Researcher: The target is nuclear transport factor 2: MADQGSQFVTQYYTVFDNDRTQLGRFYTNVSKLSFEGDEFQGPDAIRAKLVGLPFKKVTHVISTVDCQITVDNKLLIAVLGQLKTDDDPPHSFFEIFSIGEENGSFMILNDIFRLSLHTM

The starting nanobody is: QVQLQESGGGLVQAGGSLRLSCAASGISISDKVMAWYRQTPGKQRERIAIISAVGDTVYVDSVKGRFTISRDDAKNTMYLQMNSLIPEDTAVYYCNLERGGLRNKETFWGRGTQVTVSS

Structure prediction before any mutation:
Amino acid sequence: MADQGSQFVTQYYTVFDNDRTQLGRFYTNVSKLSFEGDEFQGPDAIRAKLVGLPFKKVTHVISTVDCQITVDNKLLIAVLGQLKTDDDPPHSFFEIFSIGEENGSFMILNDIFRLSLHTM
Amino acid sequence: QVQLQESGGGLVQAGGSLRLSCAASGISISDKVMAWYRQTPGKQRERIAIISAVGDTVYVDSVKGRFTISRDDAKNTMYLQMNSLIPEDTAVYYCNLERGGLRNKETFWGRGTQVTVSS
């Protein structure tokens, strides 16, 4: 279970960091993404948002992955890490995934992403 | 100052083709996120094609396979090749450019160019 969550996150961020145009395969027609408060639904809108992010290179550096099975038998994953984009200073982020199974594959049903800001 | 100027619109028969251009000044378009939008009467402006900072492209289903977004960094110009046009493609087409990082994003628009597809 925790191993499945970590494997999913590693797979998702590997695809994200190598070729964001392929991310649509992780989402369904009812999937929702909240990205810094903006909402998108379905694999085409979500892929368009992620492809359109304003950077050339990205690396997700994972710090912590927490995983639970929900009462309705979904996988709930919380990720804390750092986002390295181009030559910018790294940004702390969190991302929450709700994962269901479709045709033997894990699919993202809910995805919440935020940069974690701290006032100095 | 950033300016975007669309051209290449006009009247075309169904099944025909048009190529729209968006010439940019005051900014290099290389590594910028750019898009084409269109607006039909009575509807909100909708993004139909996007080209990412690294040149990857995404299209809405209604134009996929018929329209191709591209850019020429040397001419500082973005294009939309529109093939197999249908009357439903009739709209004002707008060029869009985004500048900035994950925060403090700025958005710039052209004035639009009319495309009319007759049956």

How does it sit?

Modeller: Every structure and binding outcome here is a computed prediction, not a measurement. Numbering runs sequentially along each chain. The binder's CDR1 touches target Gly52 and Lys56, while CDR2 lies against Thr21, Arg47, Ala48, Val51 and Lys56. In CDR3, Leu102 nestles among target Phe35, Pro54, Phe55 and Leu115, and Arg103 rests on Leu115 and Leu117. Binder Asp56, Asp61, Lys64 and Lys105 each sit near a like charge on the target.

Researcher: True or false: G101N changes binding very little.

Modeller: False; predicted binding improves. Gly101 in CDR3 only grazes target Pro54, whereas asparagine reaches target Asp88, and binder Arg103 gains contact with target His91. A neutral, polar amide plausibly suits that acidic neighbour. This variant becomes the template, the design that further mutations build on.

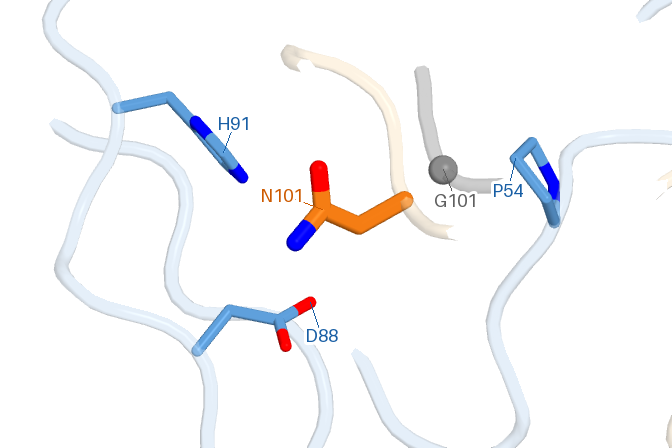
G101N near target Pro54, Asp88 and His91, with the old side chain gray, the new one orange and target residues blue. Here and below, any dashes link polar atoms that lie close in one sampled model; only those that persist from model to model count as bonds in the text.

Researcher: Characterise the binding outcome of V33A.

Modeller: Severely impaired binding is predicted. Val33 in CDR1 lies against target Gly52 and Pro54, and with alanine no reliable pose emerges. Losing two methyl groups may remove packing that this template needs.

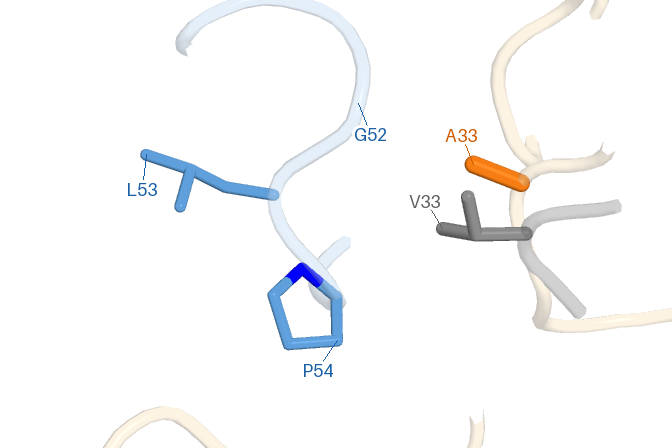
V33A beside target Gly52, Leu53 and Pro54.

Researcher: Would D31G/D56E/N101S hurt how the binder sticks?

Modeller: Yes, it's predicted to hurt badly. Binder Asp31 and Asn101 give up side chains that meet target Lys56 and Asp88, while Glu56 keeps the negative charge that Asp56 holds near target Asp19. The variant has no dependable placement, and no single mutation can be blamed.

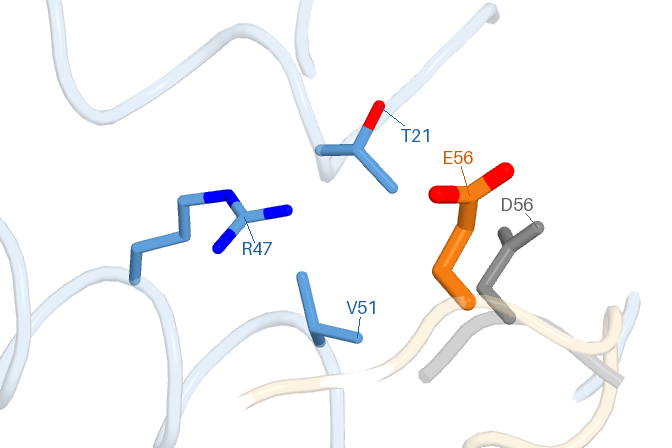
D56E with target Thr21, Arg47 and Val51.

Researcher: After G100E, how well does it bind?

Modeller: Probably far less well. Gly100 in CDR3 just brushes target Pro54, and the glutamate variant finds no convincing fit. There may be no room for a side chain, or the loop may need glycine's backbone freedom.

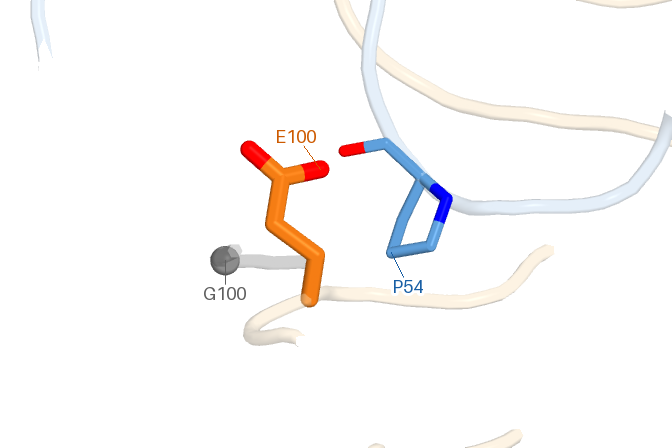
G100E beside target Pro54.

Researcher: How does V33H change affinity?

Modeller: It probably lowers it sharply. Valine's contacts with target Gly52 and Pro54 give way to an uncertain pose. Both smaller alanine and bulkier, more polar histidine fare poorly, suggesting a close fit around valine in this template.

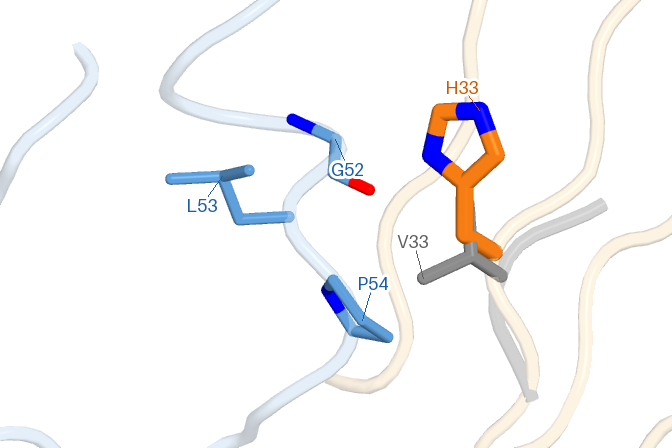
V33H beside target Gly52, Leu53 and Pro54.

Researcher: True or false: R103L changes binding very little.

Modeller: True, as modelled. Leucine keeps arginine's contacts with target His91 and Leu117 and adds Leu115. Nonpolar contact seems to serve as well as a charged side chain in this pose. The template keeps Arg103.

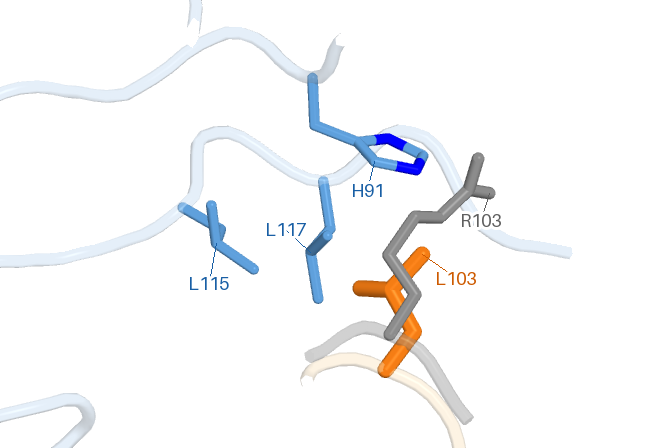
R103L among target His91, Leu115 and Leu117.

Researcher: Characterise the outcome of N101D.

Modeller: Impaired binding is expected. Aspartate has nearly asparagine's shape but puts a negative charge beside target Asp88, so repulsion is the likely cause.

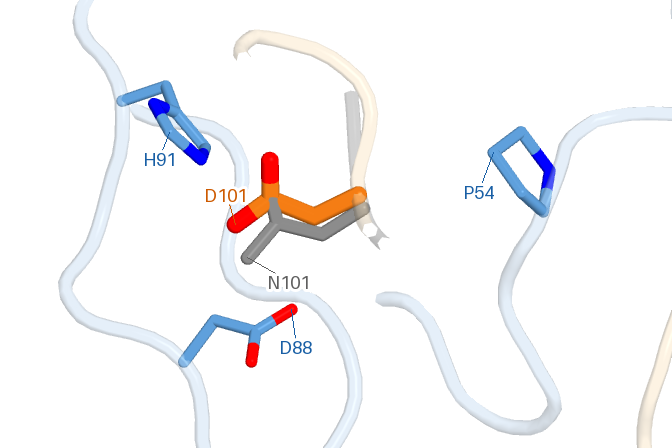
N101D near target Pro54, Asp88 and His91.

Researcher: Would D31E/S52H/D56T/R103G hurt binding?

Modeller: Yes, the predicted loss is large, with no trustworthy pose. In the template, Asp31 meets target Lys56, Ser52 meets Val51, Asp56 meets Thr21, and Arg103 meets His91 and Leu117. Histidine might crowd its site and glycine removes a contacting side chain, but the effects can't be separated.

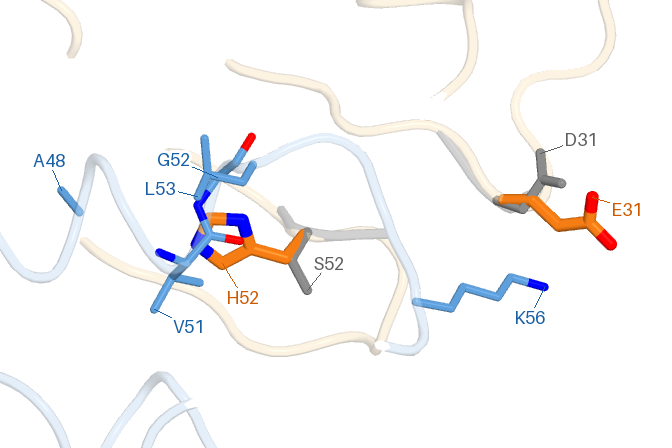
D31E and S52H laid onto the template's pose, with target Ala48, Val51, Gly52 and Lys56.

Researcher: After V33A/A53I/N101G/L102I, how well does it bind?

Modeller: Probably better than before. Ile53 in CDR2 spans target Pro54, Phe55 and Lys56, where alanine reaches only Lys56. Ala33 keeps target Gly52 but loses Pro54. Ile102 holds target Phe35 and Phe55 and trades Pro54 for Leu115, while Gly101 gives up Asp88. Binder Arg103 and Lys105 gain salt bridges to target Glu36 and Asp38, although Arg103 leaves target His91 and Asp31 leaves target Lys56.

V33A is predicted to be very damaging alone, so context matters. Perhaps Ile53 takes over the packing on target Pro54, but credit belongs to the whole set, which becomes the template.

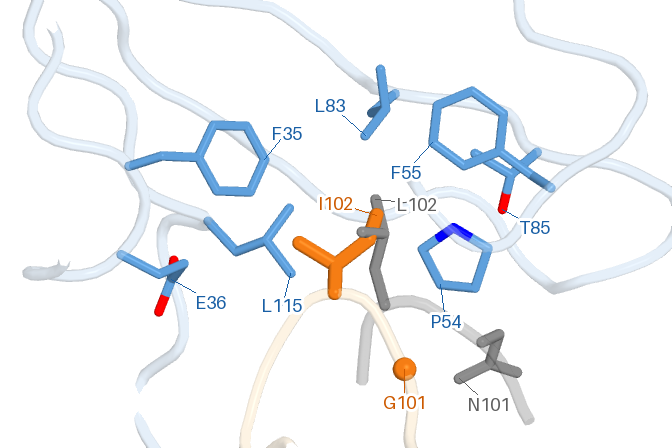
L102I and N101G with target Phe35, Glu36, Pro54, Phe55 and Leu115.

Researcher: How does G100A change affinity?

Modeller: It probably lowers it greatly, and the pose becomes unreliable. Glycine's faint contact with target Pro54 hardly explains that. With even a methyl group poorly tolerated, tight space or backbone shape is a likelier constraint than charge.

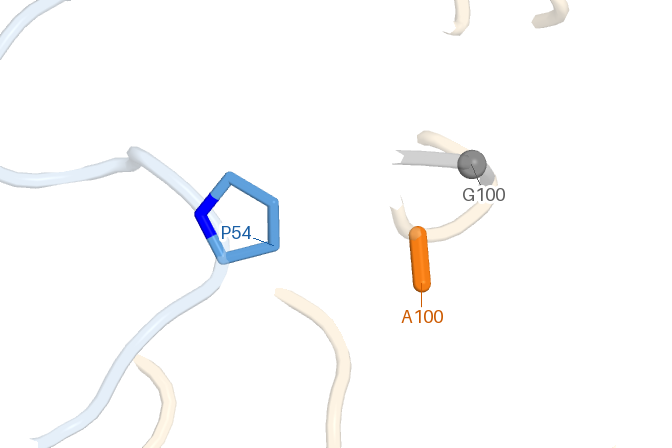
G100A beside target Pro54.

Researcher: True or false: S52Y makes little difference to binding.

Modeller: False; computed binding deteriorates steeply. Little Ser52 in CDR2 sits against Val51 on a target helix, and with tyrosine no clear pose forms. The ring is probably too bulky there.

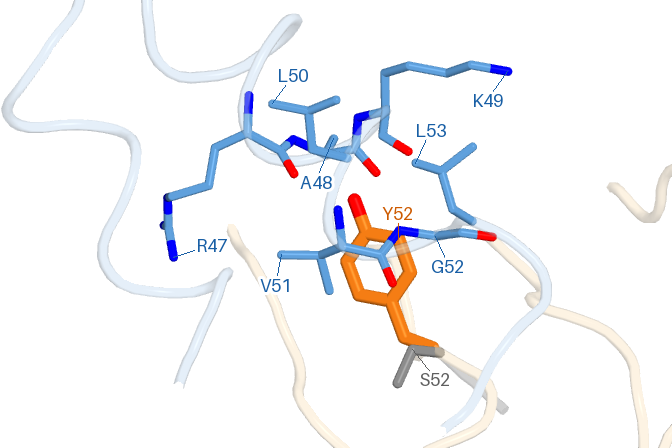
S52Y laid onto the template's pose, with target residues Arg47 through Leu53.

Researcher: Characterise the outcome of T57I/Y59L/G100D.

Modeller: Much weaker binding is predicted. Binder Thr57 and Tyr59 skim target Arg47, and Gly100 skims Pro54, but none of their replacements holds a steady contact. Binder Lys105 does gain packing against target Asp38. The other Gly100 variants make G100D a suspect, though it isn't isolated here.

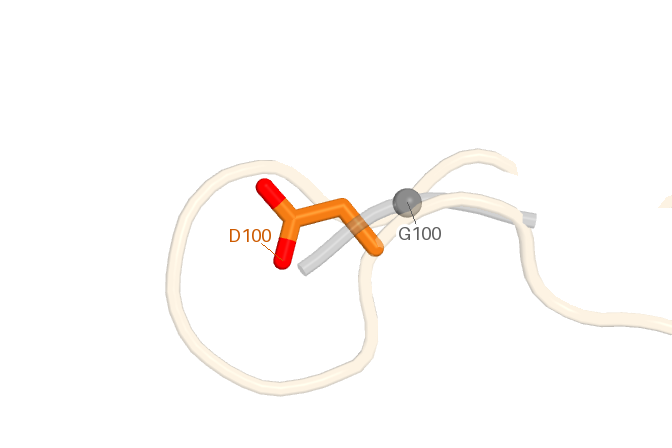
G100D, with no target residue close enough to be drawn.

Researcher: Would S28T/I50L/N104D hurt how it sticks?

Modeller: No, it's expected to help, actually. Leu50 in CDR2 keeps isoleucine's contact with target Ala48 and also reaches Gly52, so its different branching may fit the helix surface better. Binder positions 28 and 104 have no lasting target contact before or after, though they could contribute indirectly. All three mutations join the template.

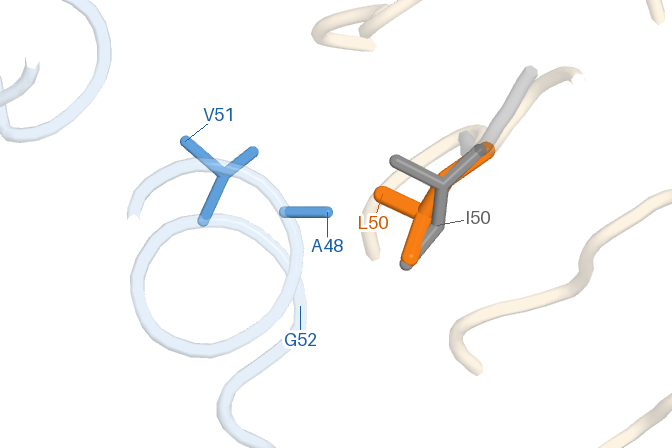
I50L beside target Ala48, Val51 and Gly52.

Researcher: After R103K, how well does it bind?

Modeller: Probably about as well as before. Lysine preserves the salt bridge to target Glu36 and the contact with Leu117, which may be enough. It loses arginine's hydrogen bond to the backbone of target Leu115 and sits near the target's positive Arg114, at little apparent cost. Arg103 stays.

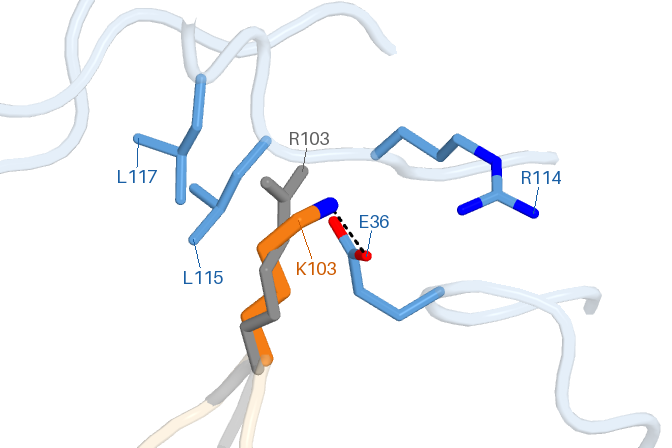
R103K among target Glu36, Arg114, Leu115 and Leu117.

Researcher: How does I53G/V58I/I102F/R103E change affinity?

Modeller: It probably lowers it drastically, leaving no credible pose. Gly53 removes the side chain covering target Pro54 through Lys56, and Glu103 reverses the charge paired with target Glu36. Ile58 adds bulk where valine meets the target helix, as does Phe102 at the hydrophobic patch around target Phe35. Any of these could contribute.

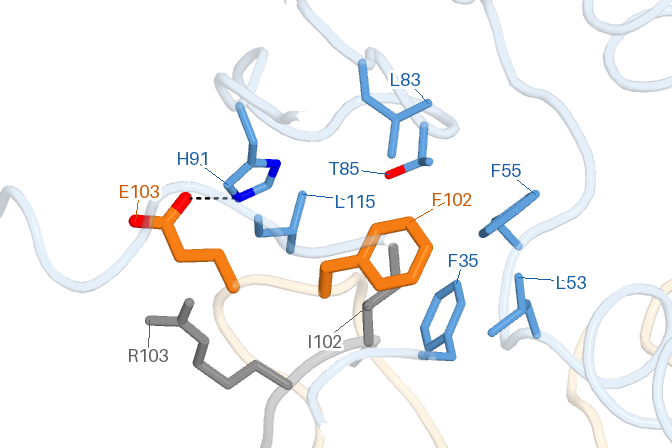
I102F and R103E with target Phe35, Phe55, His91 and Leu115.

Researcher: True or false: L50F/D56S/I102E changes binding very little.

Modeller: False; modelled binding falls a long way, and the placement is uncertain. Glu102 brings charge where isoleucine meets target Phe35, Pro54, Phe55 and Leu115, and burying a charge is usually costly. Phe50 may also crowd target Ala48 and Gly52. Any benefit from removing Asp56's charge near target Asp19 is hidden.

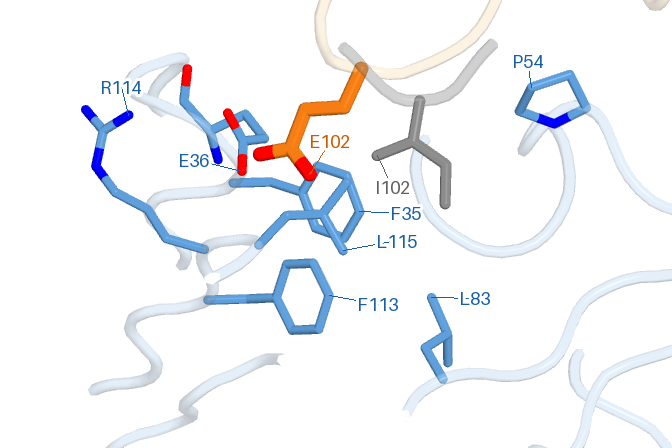
I102E laid onto the template's pose, with target Phe35, Glu36, Pro54 and Leu115.

Researcher: Characterise the outcome of I53F/V54E/G101V/R103V.

Modeller: Heavily impaired binding is predicted, without a settled pose. Val103 cannot keep the salt bridge to target Glu36. Phe53 and Val101 add bulk near target Pro54, and Glu54 replaces a nonpolar contact with target Lys56. Which matters most is unresolved.

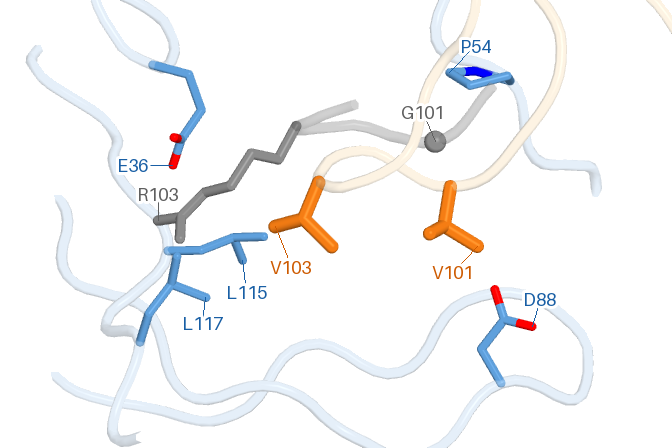
R103V and G101V with target Glu36, Pro54, Asp88, Leu115 and Leu117.

Researcher: Which design comes out best?

Modeller: The one carrying S28T/V33A/I50L/A53I/L102I/N104D. It is predicted to bind far better than the starting design, with moderate confidence in its interface. Its sequence is: QVQLQESGGGLVQAGGSLRLSCAASGITISDKAMAWYRQTPGKQRERIALISIVGDTVYVDSVKGRFTISRDDAKNTMYLQMNSLIPEDTAVYYCNLERGGIRDKETFWGRGTQVTVSS

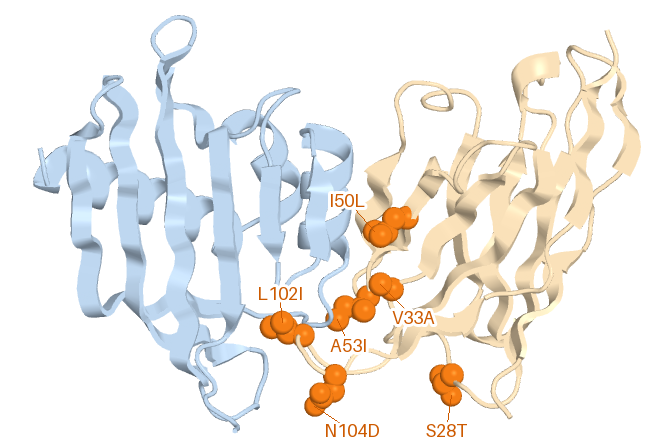
The final complex, with the target pale blue, the binder pale orange and side chains that differ from the start as orange spheres.

Researcher: What does this target want from a binder?

Modeller: The predictions favor medium-sized aliphatic side chains at the centre. Binder Ile102 meets target Phe35, Pro54, Phe55 and Leu115, Ile53 covers target Pro54 through Lys56, and binder Leu50 and Val58 lie along the helix around target Ala48. Alongside, they favor positive residues at binder positions 103 and 105, facing target Glu36 and Asp38, with arginine or lysine serving at 103.

They also favor keeping binder position 100 as glycine and position 52 small, and accept alanine at 33 only with accompanying changes. They argue against aspartate at 101 near target Asp88 and, less certainly because those mutations come in groups, against aromatic rings at 50, 53 or 102 and acidic residues at 102 or 103.